# An antibody Fv against a Parcubacteria cupin

The target is the Cupin 2 conserved barrel domain protein from the Parcubacteria group: MKNLLPLVPKQIIKEIEYQSDSIISKVLLQSEKLNLTLFAMAAGQEFSPHTTTREVIVHILEGKGDFMLGDVWHKFGPGDYFYMPEKLLHAIKAKSNFKFLLYLY

The starting Fv, numbered sequentially along each chain: VH: QVQLQQPGTELVNPGASLKMSCKTSGYTFTDSDIHWVKQTPGQGLEWIGAIDPKKGKTSYSQKFKGKATLTTDTSSSTAYMQLSSLTSEDSAVYYCARELNGSFDYWGQGTSVTVSS VL: QIVLTQSPSSLAVSVGEKVTLSCKSSQSLQWRRGWMDSLAWYQQKSGRSPKLLLHWAIVKLSGVPDRFTGSGSGTDFTLTISSVKAEDLAVYYCQQNGDETSTFGGGTKLEIK

Predicted starting complex, target first:
Amino acid sequence: MKNLLPLVPKQIIKEIEYQSDSIISKVLLQSEKLNLTLFAMAAGQEFSPHTTTREVIVHILEGKGDFMLGDVWHKFGPGDYFYMPEKLLHAIKAKSNFKFLLYLY
Amino acid sequence: QVQLQQPGTELVNPGASLKMSCKTSGYTFTDSDIHWVKQTPGQGLEWIGAIDPKKGKTSYSQKFKGKATLTTDTSSSTAYMQLSSLTSEDSAVYYCARELNGSFDYWGQGTSVTVSS
Amino acid sequence: QIVLTQSPSSLAVSVGEKVTLSCKSSQSLQWRRGWMDSLAWYQQKSGRSPKLLLHWAIVKLSGVPDRFTGSGSGTDFTLTISSVKAEDLAVYYCQQNGDETSTFGGGTKLEIK
Repeated sequence: MKNLLPLVPKQIIKEIEYQSDSIISKVLLQSEKLNLTLFAMAAGQEFSPHTTTREVIVHILEGKGDFMLGDVWHKFGPGDYFYMPEKLLHAIKAKSNFKFLLYLY
Repeated sequence: QVQLQQPGTELVNPGASLKMSCKTSGYTFTDSDIHWVKQTPGQGLEWIGAIDPKKGKTSYSQKFKGKATLTTDTSSSTAYMQLSSLTSEDSAVYYCARELNGSFDYWGQGTSVTVSS
Repeated sequence: QIVLTQSPSSLAVSVGEKVTLSCKSSQSLQWRRGWMDSLAWYQQKSGRSPKLLLHWAIVKLSGVPDRFTGSGSGTDFTLTISSVKAEDLAVYYCQQNGDETSTFGGGTKLEIK
């Protein structure tokens, strides 16, 4: 049995589609040491302030979003990335249709 | 494609033990916890416990401590649940499910257990 | 132990109607395990195993129809079906998955009439 990913290149933003007034997720990789999950947030969707118990890297793929990191809001767009340590308070607002890749490790 | 395959039915005598299987395929078995869920008519879904197949760590609902025992065999990508000292109250459908992102994204088809008198 | 209370226990609606199903947690789920609120919604059709619709309270799995949406945080959660179809006949369960234990709500039976 082979668990290898396809050898054919794929465009990651085509792997997930928006739905109106919704947040959609698709897991690309799950292992004990790394979760790689793709998100599509419709414009206006939000994640309320919260913390996480894992370290997180976020990589913005398309659209615009605001992230609160600690108590400071930052604006992000395509190609931007950032790190969140465990227990960092954060929130997310999709300012447009917004796709990002989340690494949990 | 991820699959969790369970035997369909088991008919057992009161007082016996039953070990049921959950054979997985389509993903790396040791990468996700396996959960077990009981469903009786009229009572809905009831969580039994979980096992980390890489390290063998288990957790159980208090109700099922001493009743259920969870194990795995990584060489065959199979999770097991043993129910001991069976009574008619153990007659139910038992599911296994894979955990992903805190929820159960794939479920087996369930094993229907009937404990005869 | 965290208790999830679902309401109503059952309801019957016509095709095309909007349905709102409630799940209330005895304790806040906001700081539980992982990234976000650890609450999931499942659909179970008669004779079938449960099917995951939403995780982390509001996040829909790819492939789940547009008419299903989740909302809520902390202790109060809802599943909304904006325009019910005949195929939505099922029992709907919420579930929390904590650090060591998990619990399910009692379910809401949706009938089409």

Every structure and every effect of a sequence change described here comes from computer prediction, and none has been measured.

## The light-chain loops and CDR-H2

We begin with H:K54S/L:I58T, and the modelled interaction gets weaker. (H: and L: mark the antibody's heavy and light chains; residues without a prefix are the target's.) In the baseline, our best design so far, H:K54 in CDR-H2 forms a salt bridge with E32, and L:I58 in CDR-L2 rests against I23 and F47. The changes remove a charge and some hydrophobic surface. Either could matter, but the variant has no reliable pose to inspect.

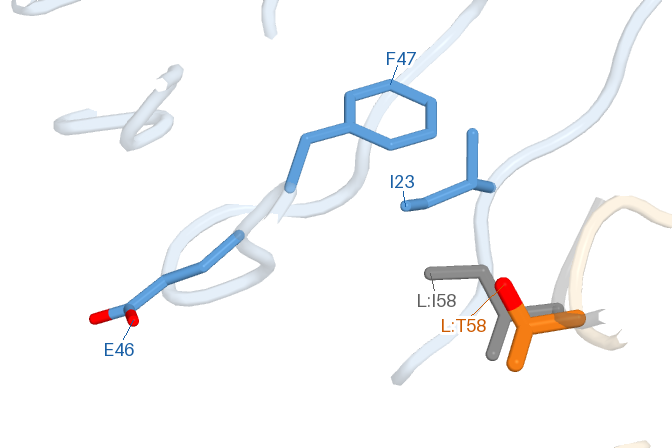
L:I58T near I23, E46 and F47, with the old side chain gray, the new one orange and target residues blue. Only one of the repeated predictions is pictured each time, with dashes for its possible hydrogen bonds; a bond that most other predictions lack is treated as absent in the text.

L:Q30I/L:G34T/L:K60W is also expected to hurt. In CDR-L1, L:Q30 only grazes P49, while the backbone of L:G34 hydrogen-bonds to T52. L:K60 bonds to Q19 and S22 and pairs its backbone with I23 and S25. Tryptophan may be a poor substitute among those polar partners, though the variant's placement is too uncertain to tell.

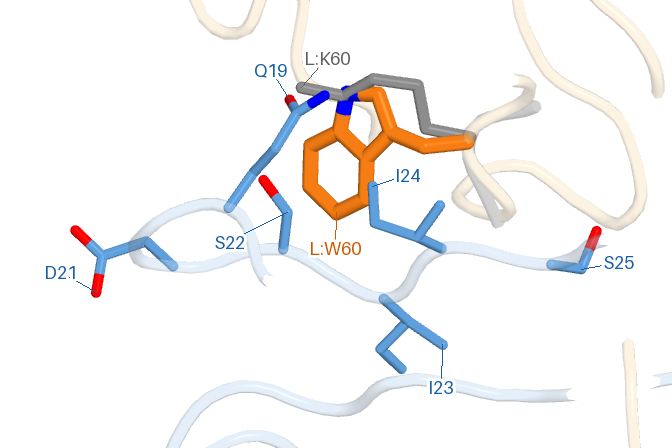
L:K60W laid onto the earlier design's pose, beside Q19 and D21 through S25.

With H:K54R/L:I58M, the modelled interaction again weakens. These are conservative changes: arginine keeps the positive charge facing E32, and methionine keeps a hydrophobic group for I23 and F47. Shape may therefore matter as well as chemical class, but no dependable pose emerges.

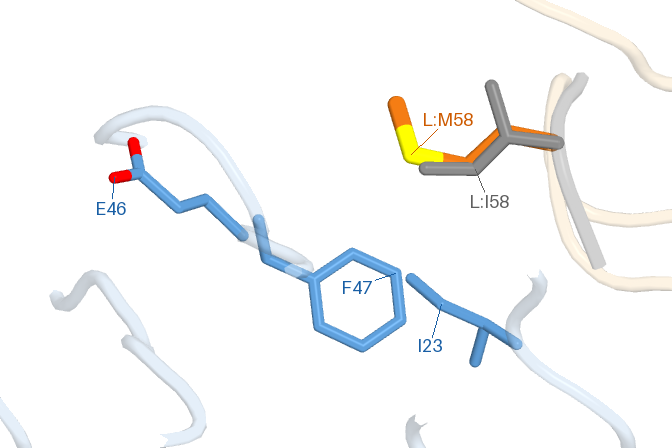
L:I58M with I23, E46 and F47.

Next comes H:K54E/L:M36T/L:I58V, which is predicted to hurt. Glutamate would bring a like charge toward E32. Threonine shortens the side chain that lay against F47 and H50, and valine trims the one against I23 and F47. The model cannot settle on a binding mode, so these remain possible explanations.

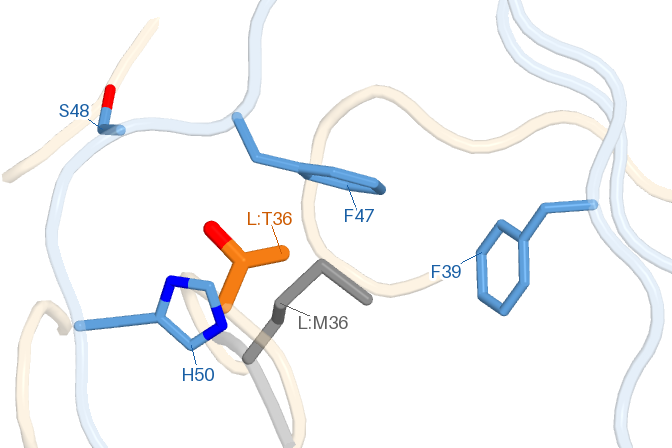
L:M36T with F39, F47, S48 and H50.

L:W35Y/L:M36Y/L:L61N gives a weaker modelled interaction too. L:W35 sits in a largely hydrophobic pocket lined by V56, M84, H90, I92 and L102, where tyrosine would offer a smaller, more polar ring. The design also puts a ring in place of L:M36 and alters L:L61, which only skims I24 and S25. Its pose is uncertain, and we keep the starting design.

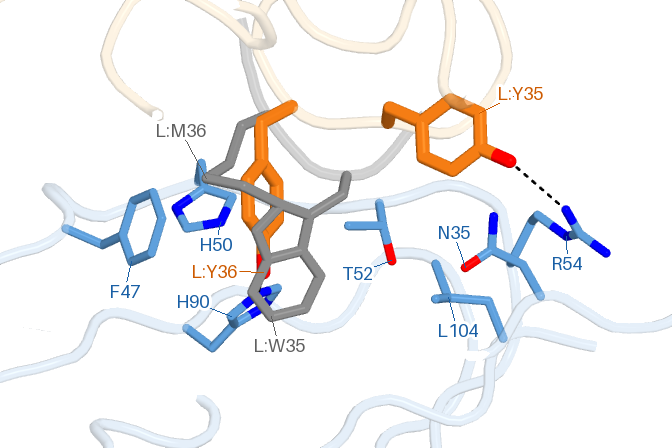
L:W35Y/L:M36Y among N35, F47, H50, T52, R54, H90 and L104.

## CDR-H3 and CDR-L1

Now take H:G26R/H:N101E/L:R32G: the modelled interaction gets much stronger. In CDR-H3, H:N101 had a hydrogen bond to N35. Glutamate lies against N35 and L104 and forms a salt bridge with R54, answering a positive charge on the target. H:R26 and L:G32 make only faint contacts, but CDR-L1 gains backbone hydrogen bonds to H50 and T53, and L:W35 reaches F39. Both the charge pair and a more flexible loop may contribute. All three changes enter the baseline.

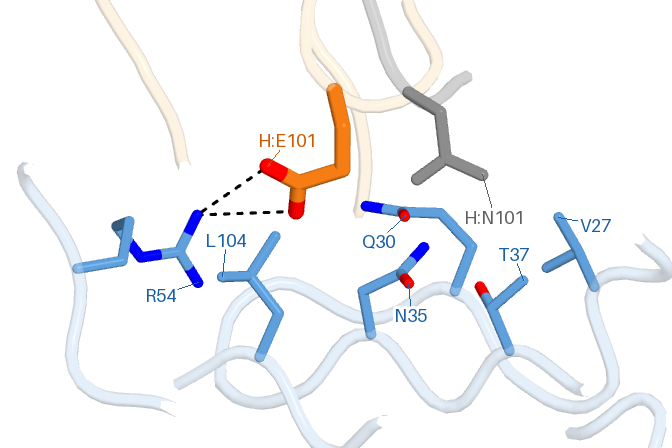
H:N101E with V27, Q30, N35, T37, R54 and L104.

Adding H:T28M/L:Q30I/L:W31S is expected to help. L:I30 leans on H50, replacing the hydrogen bonds L:Q30 made to P49 and H50. L:S31 gives up the tryptophan's packing against T51 and merely brushes T51 and T53. Position H:28 hardly reaches M1 with either side chain. The contacts offer no clear explanation for the gain, but this becomes the baseline. L:Q30I also appeared in an earlier, weaker design, so its context matters when judging it.

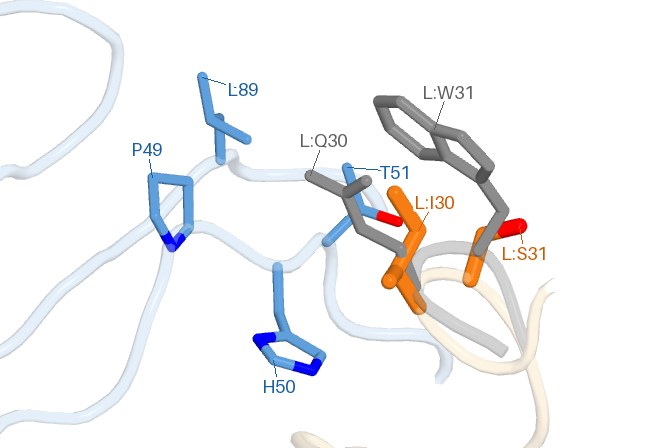
L:Q30I/L:W31S beside P49, H50, T51 and L89.

H:M28T/H:E101N/L:S31W restores three original residues, and the modelled interaction becomes far weaker. H:N101 hydrogen-bonds to N35 and T37, but the salt bridge to R54 is gone. L:W31 makes only glancing contact with T51, and H:T28 has no lasting contact. The missing charge pair is a plausible cause, although it is not tested alone.

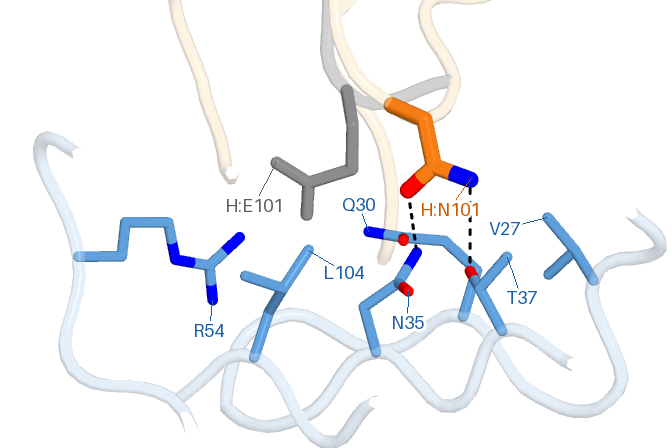
H:E101N with V27, Q30, N35, T37, R54 and L104.

H:E101D/L:G32A/L:V59A is expected to hurt badly. Aspartate keeps the bridge to R54 but loses the packing against N35 and L104. L:A32 lacks the glycine's backbone bond to T53, and L:A59 scarcely reaches I23, S25, F39 and F47, which valine covered. Keeping the charge pair is not enough here, perhaps because so much fit is lost elsewhere.

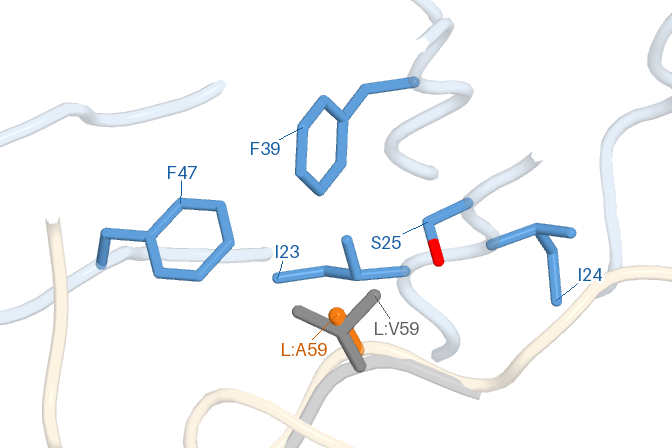
L:V59A facing I23, I24, S25, F39 and F47.

## CDR-H1 and the strand around S25

The pair H:D31L/H:S32T greatly weakens the modelled interaction. In the baseline, H:D31 touches S31 and hydrogen-bonds to the backbone of E32. Leucine lies across Q30, S31 and E32 without those bonds, and H:T32 loses the serine's light touch on Q30. This polar patch seems to favor hydrogen bonding over hydrophobic bulk.

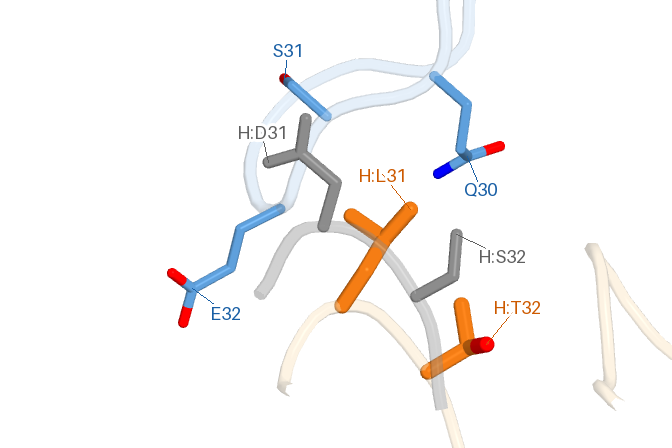
H:D31L/H:S32T next to Q30, S31 and E32.

A large predicted loss also follows L:H55D/L:S62N. The framework residue L:H55 hydrogen-bonds to S25, whereas aspartate makes no consistent contact. L:N62 preserves the backbone bond to S25 and adds contact with K26. Since the visible loss is at L:55, that change is the likelier cause.

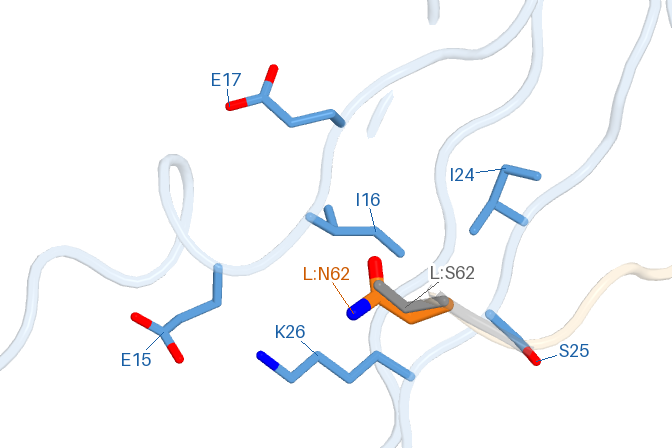
L:S62N with E15, I16, E17, I24, S25 and K26.

H:Y27W/L:K60P is expected to hurt severely. H:Y27 has no regular contact with the target, but L:K60 pairs its backbone with I23 and S25, as neighboring strands do in a sheet. Proline has no amide hydrogen to donate, and it also removes the side chain that reaches toward Q19 and S22. That could disrupt the pairing, though the variant cannot be placed with confidence.

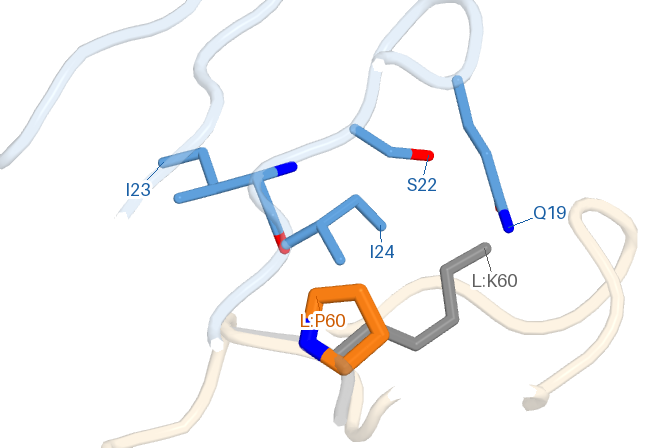
L:K60P laid onto the earlier design's pose, beside Q19, S22, I23 and I24.

With L:I30H/L:S31T/L:L61Q, the modelled interaction is much weaker. L:H30 only skims P49 and H50, where isoleucine sat against H50, and L:T31 drifts out of contact. L:Q61 stays as marginal as the leucine was. Further along CDR-L1, L:G34 loses its bonds to T53, and L:W35 loses F39 while gaining a backbone bond to H50. Changes at the rim may be shifting the whole loop.

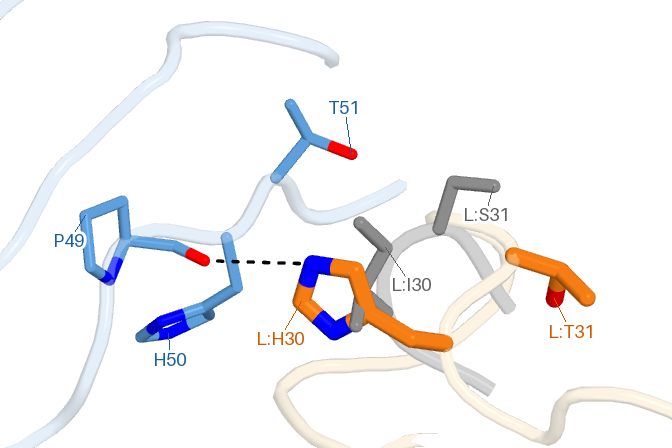
L:I30H/L:S31T beside P49, H50 and T51.

## The pocket around L:W35 and its surroundings

H:M28T/L:M36G makes the modelled interaction stronger. H:T28 stays peripheral, near M1 and K2. L:G36 gives up the methionine's contacts with F47 and H50 and hydrogen-bonds to H50 through its backbone. Its neighbor L:W35 picks up V56 and M84, the backbone pairing with T53 passes from L:G34 to L:G32, and H:E101 loses touch with L104. Glycine may let the tryptophan settle more fully into its pocket. We carry both changes forward.

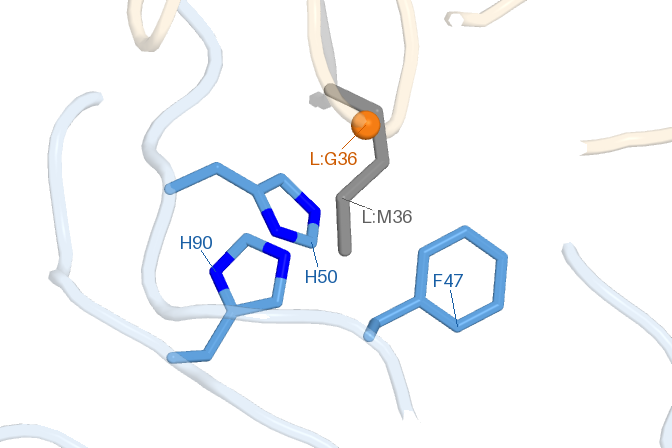
L:M36G with F47, H50 and H90.

For H:S32L/L:H55N/L:S62R, the modelled interaction weakens sharply. The design replaces the histidine that bonds to S25 and enlarges two serines, one near Q30 and one paired with the backbone of S25. Arginine might also be repelled by nearby K26. With no trustworthy pose, we cannot separate these possibilities.

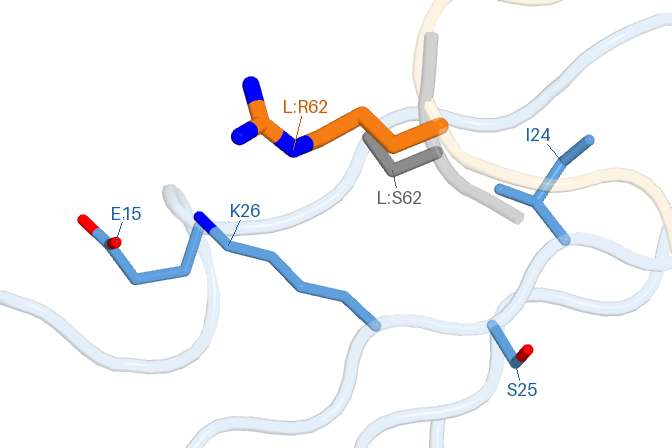
L:S62R with E15, I24, S25 and K26.

H:S32A/H:K54S/L:W35P is expected to hurt. Proline keeps contact with F39, L102 and L104 and makes a backbone bond to H50, but it cannot reach F47, V56, M84, H90 or I92 as tryptophan does. H:S54 trades the salt bridge with E32 for a hydrogen bond, while removing a positive charge near K33. H:A32 no longer brushes Q30. The underfilled pocket is a reasonable suspect.

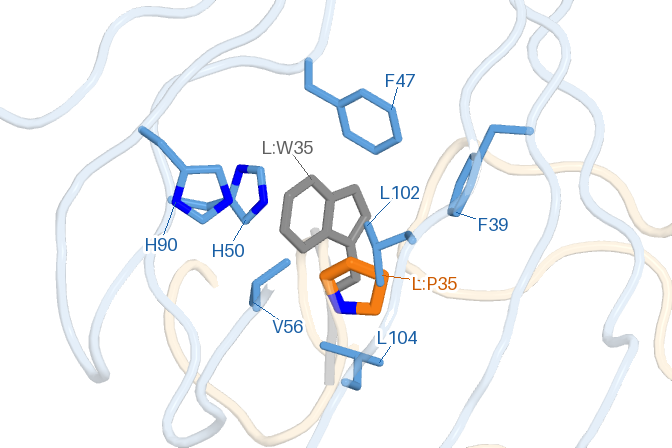
L:W35P among F39, F47, H50, V56, H90, L102 and L104.

L:S31N/L:G36L/L:S62V yields a weaker modelled interaction. Each new side chain adds contacts: L:N31 bonds to T51, L:L36 lies against F47 and H50, and L:V62 meets I16, I24 and K26. Yet L:W35 loses V56 and M84, and the pairing with T53 returns to L:G34, much as when L:36 was methionine. This suggests that a side chain at L:36 compromises the fit of its neighbor.

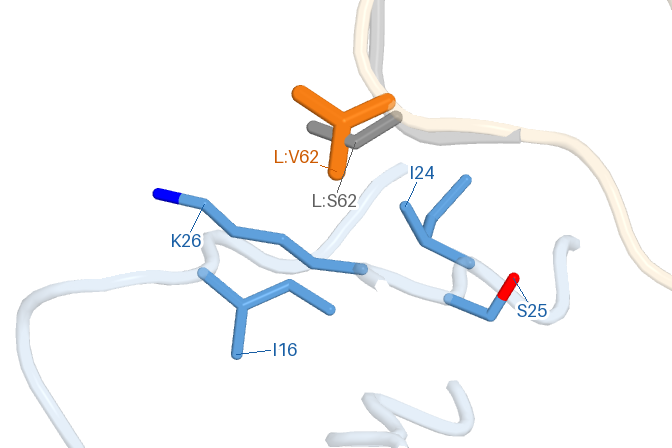
L:S62V with I16, I24, S25 and K26.

The combination H:S32A/L:W35P/L:I58T is predicted to hurt. Proline now touches only F39 and L102, L:T58 retains little of the isoleucine's contact with I23 and F47, and H:A32 again loses Q30. L:G32 gains a backbone bond to T51, which apparently does not make up for the lost hydrophobic packing.

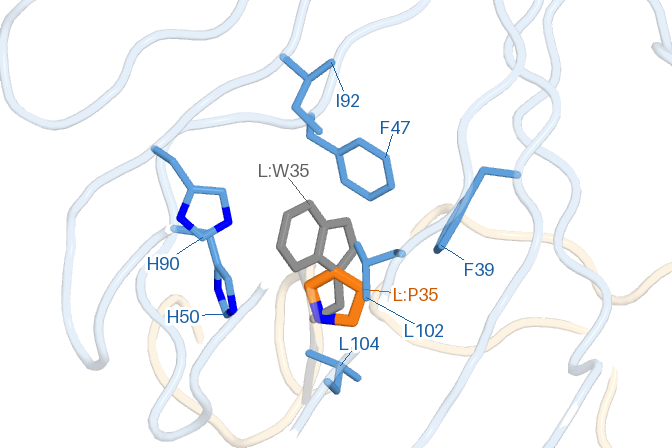
L:W35P among F39, F47, H50, H90, I92, L102 and L104.

## What the target asks of a binder

The best design is the baseline reached with H:M28T/L:M36G. It differs from the start by H:G26R/H:N101E/L:Q30I/L:W31S/L:R32G/L:M36G, and its modelled interaction is much stronger, with a confidently predicted interface.

Its sequence is: VH: QVQLQQPGTELVNPGASLKMSCKTSRYTFTDSDIHWVKQTPGQGLEWIGAIDPKKGKTSYSQKFKGKATLTTDTSSSTAYMQLSSLTSEDSAVYYCARELEGSFDYWGQGTSVTVSS VL: QIVLTQSPSSLAVSVGEKVTLSCKSSQSLISGRGWGDSLAWYQQKSGRSPKLLLHWAIVKLSGVPDRFTGSGSGTDFTLTISSVKAEDLAVYYCQQNGDETSTFGGGTKLEIK

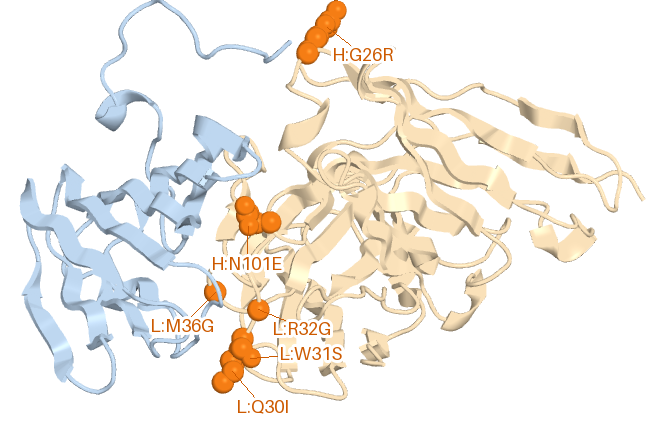
The final complex, with the target pale blue, the binder pale orange and side chains that differ from the start as orange spheres.

Because changes always came in groups, the advice for any single position is an inference. The predictions favor a large aromatic side chain, tryptophan at L:35, in the pocket formed by F39, F47, V56, M84, H90, I92, L102 and L104. Around it they favor glycines at L:32, L:34 and L:36, whose backbones bond to T53, T52 and H50, along with isoleucine at L:30 against H50 and a small serine at L:31.

Beside the pocket, they favor the hydrophobic L:W56, L:I58 and L:V59 over the patch of I23, F39 and F47. The strand around S25 calls for backbone pairing with L:K60 and L:S62 and a hydrogen bond from L:H55, while L:K60 and L:D66 bond to Q19.

On the heavy chain, the preferred arrangement is glutamate at H:101 opposite R54, lysine at H:54 opposite E32 and aspartate at H:31 bonded to the backbone of E32, with H:L100 against V27 and Q30.

The predictions argue against shrinking L:W35 or the hydrophobic residues of CDR-L2, putting proline into the backbone pairing, replacing L:H55, or adding bulk at L:36. Extra contacts at the rim are not expected to help if they disturb the tryptophan in its pocket.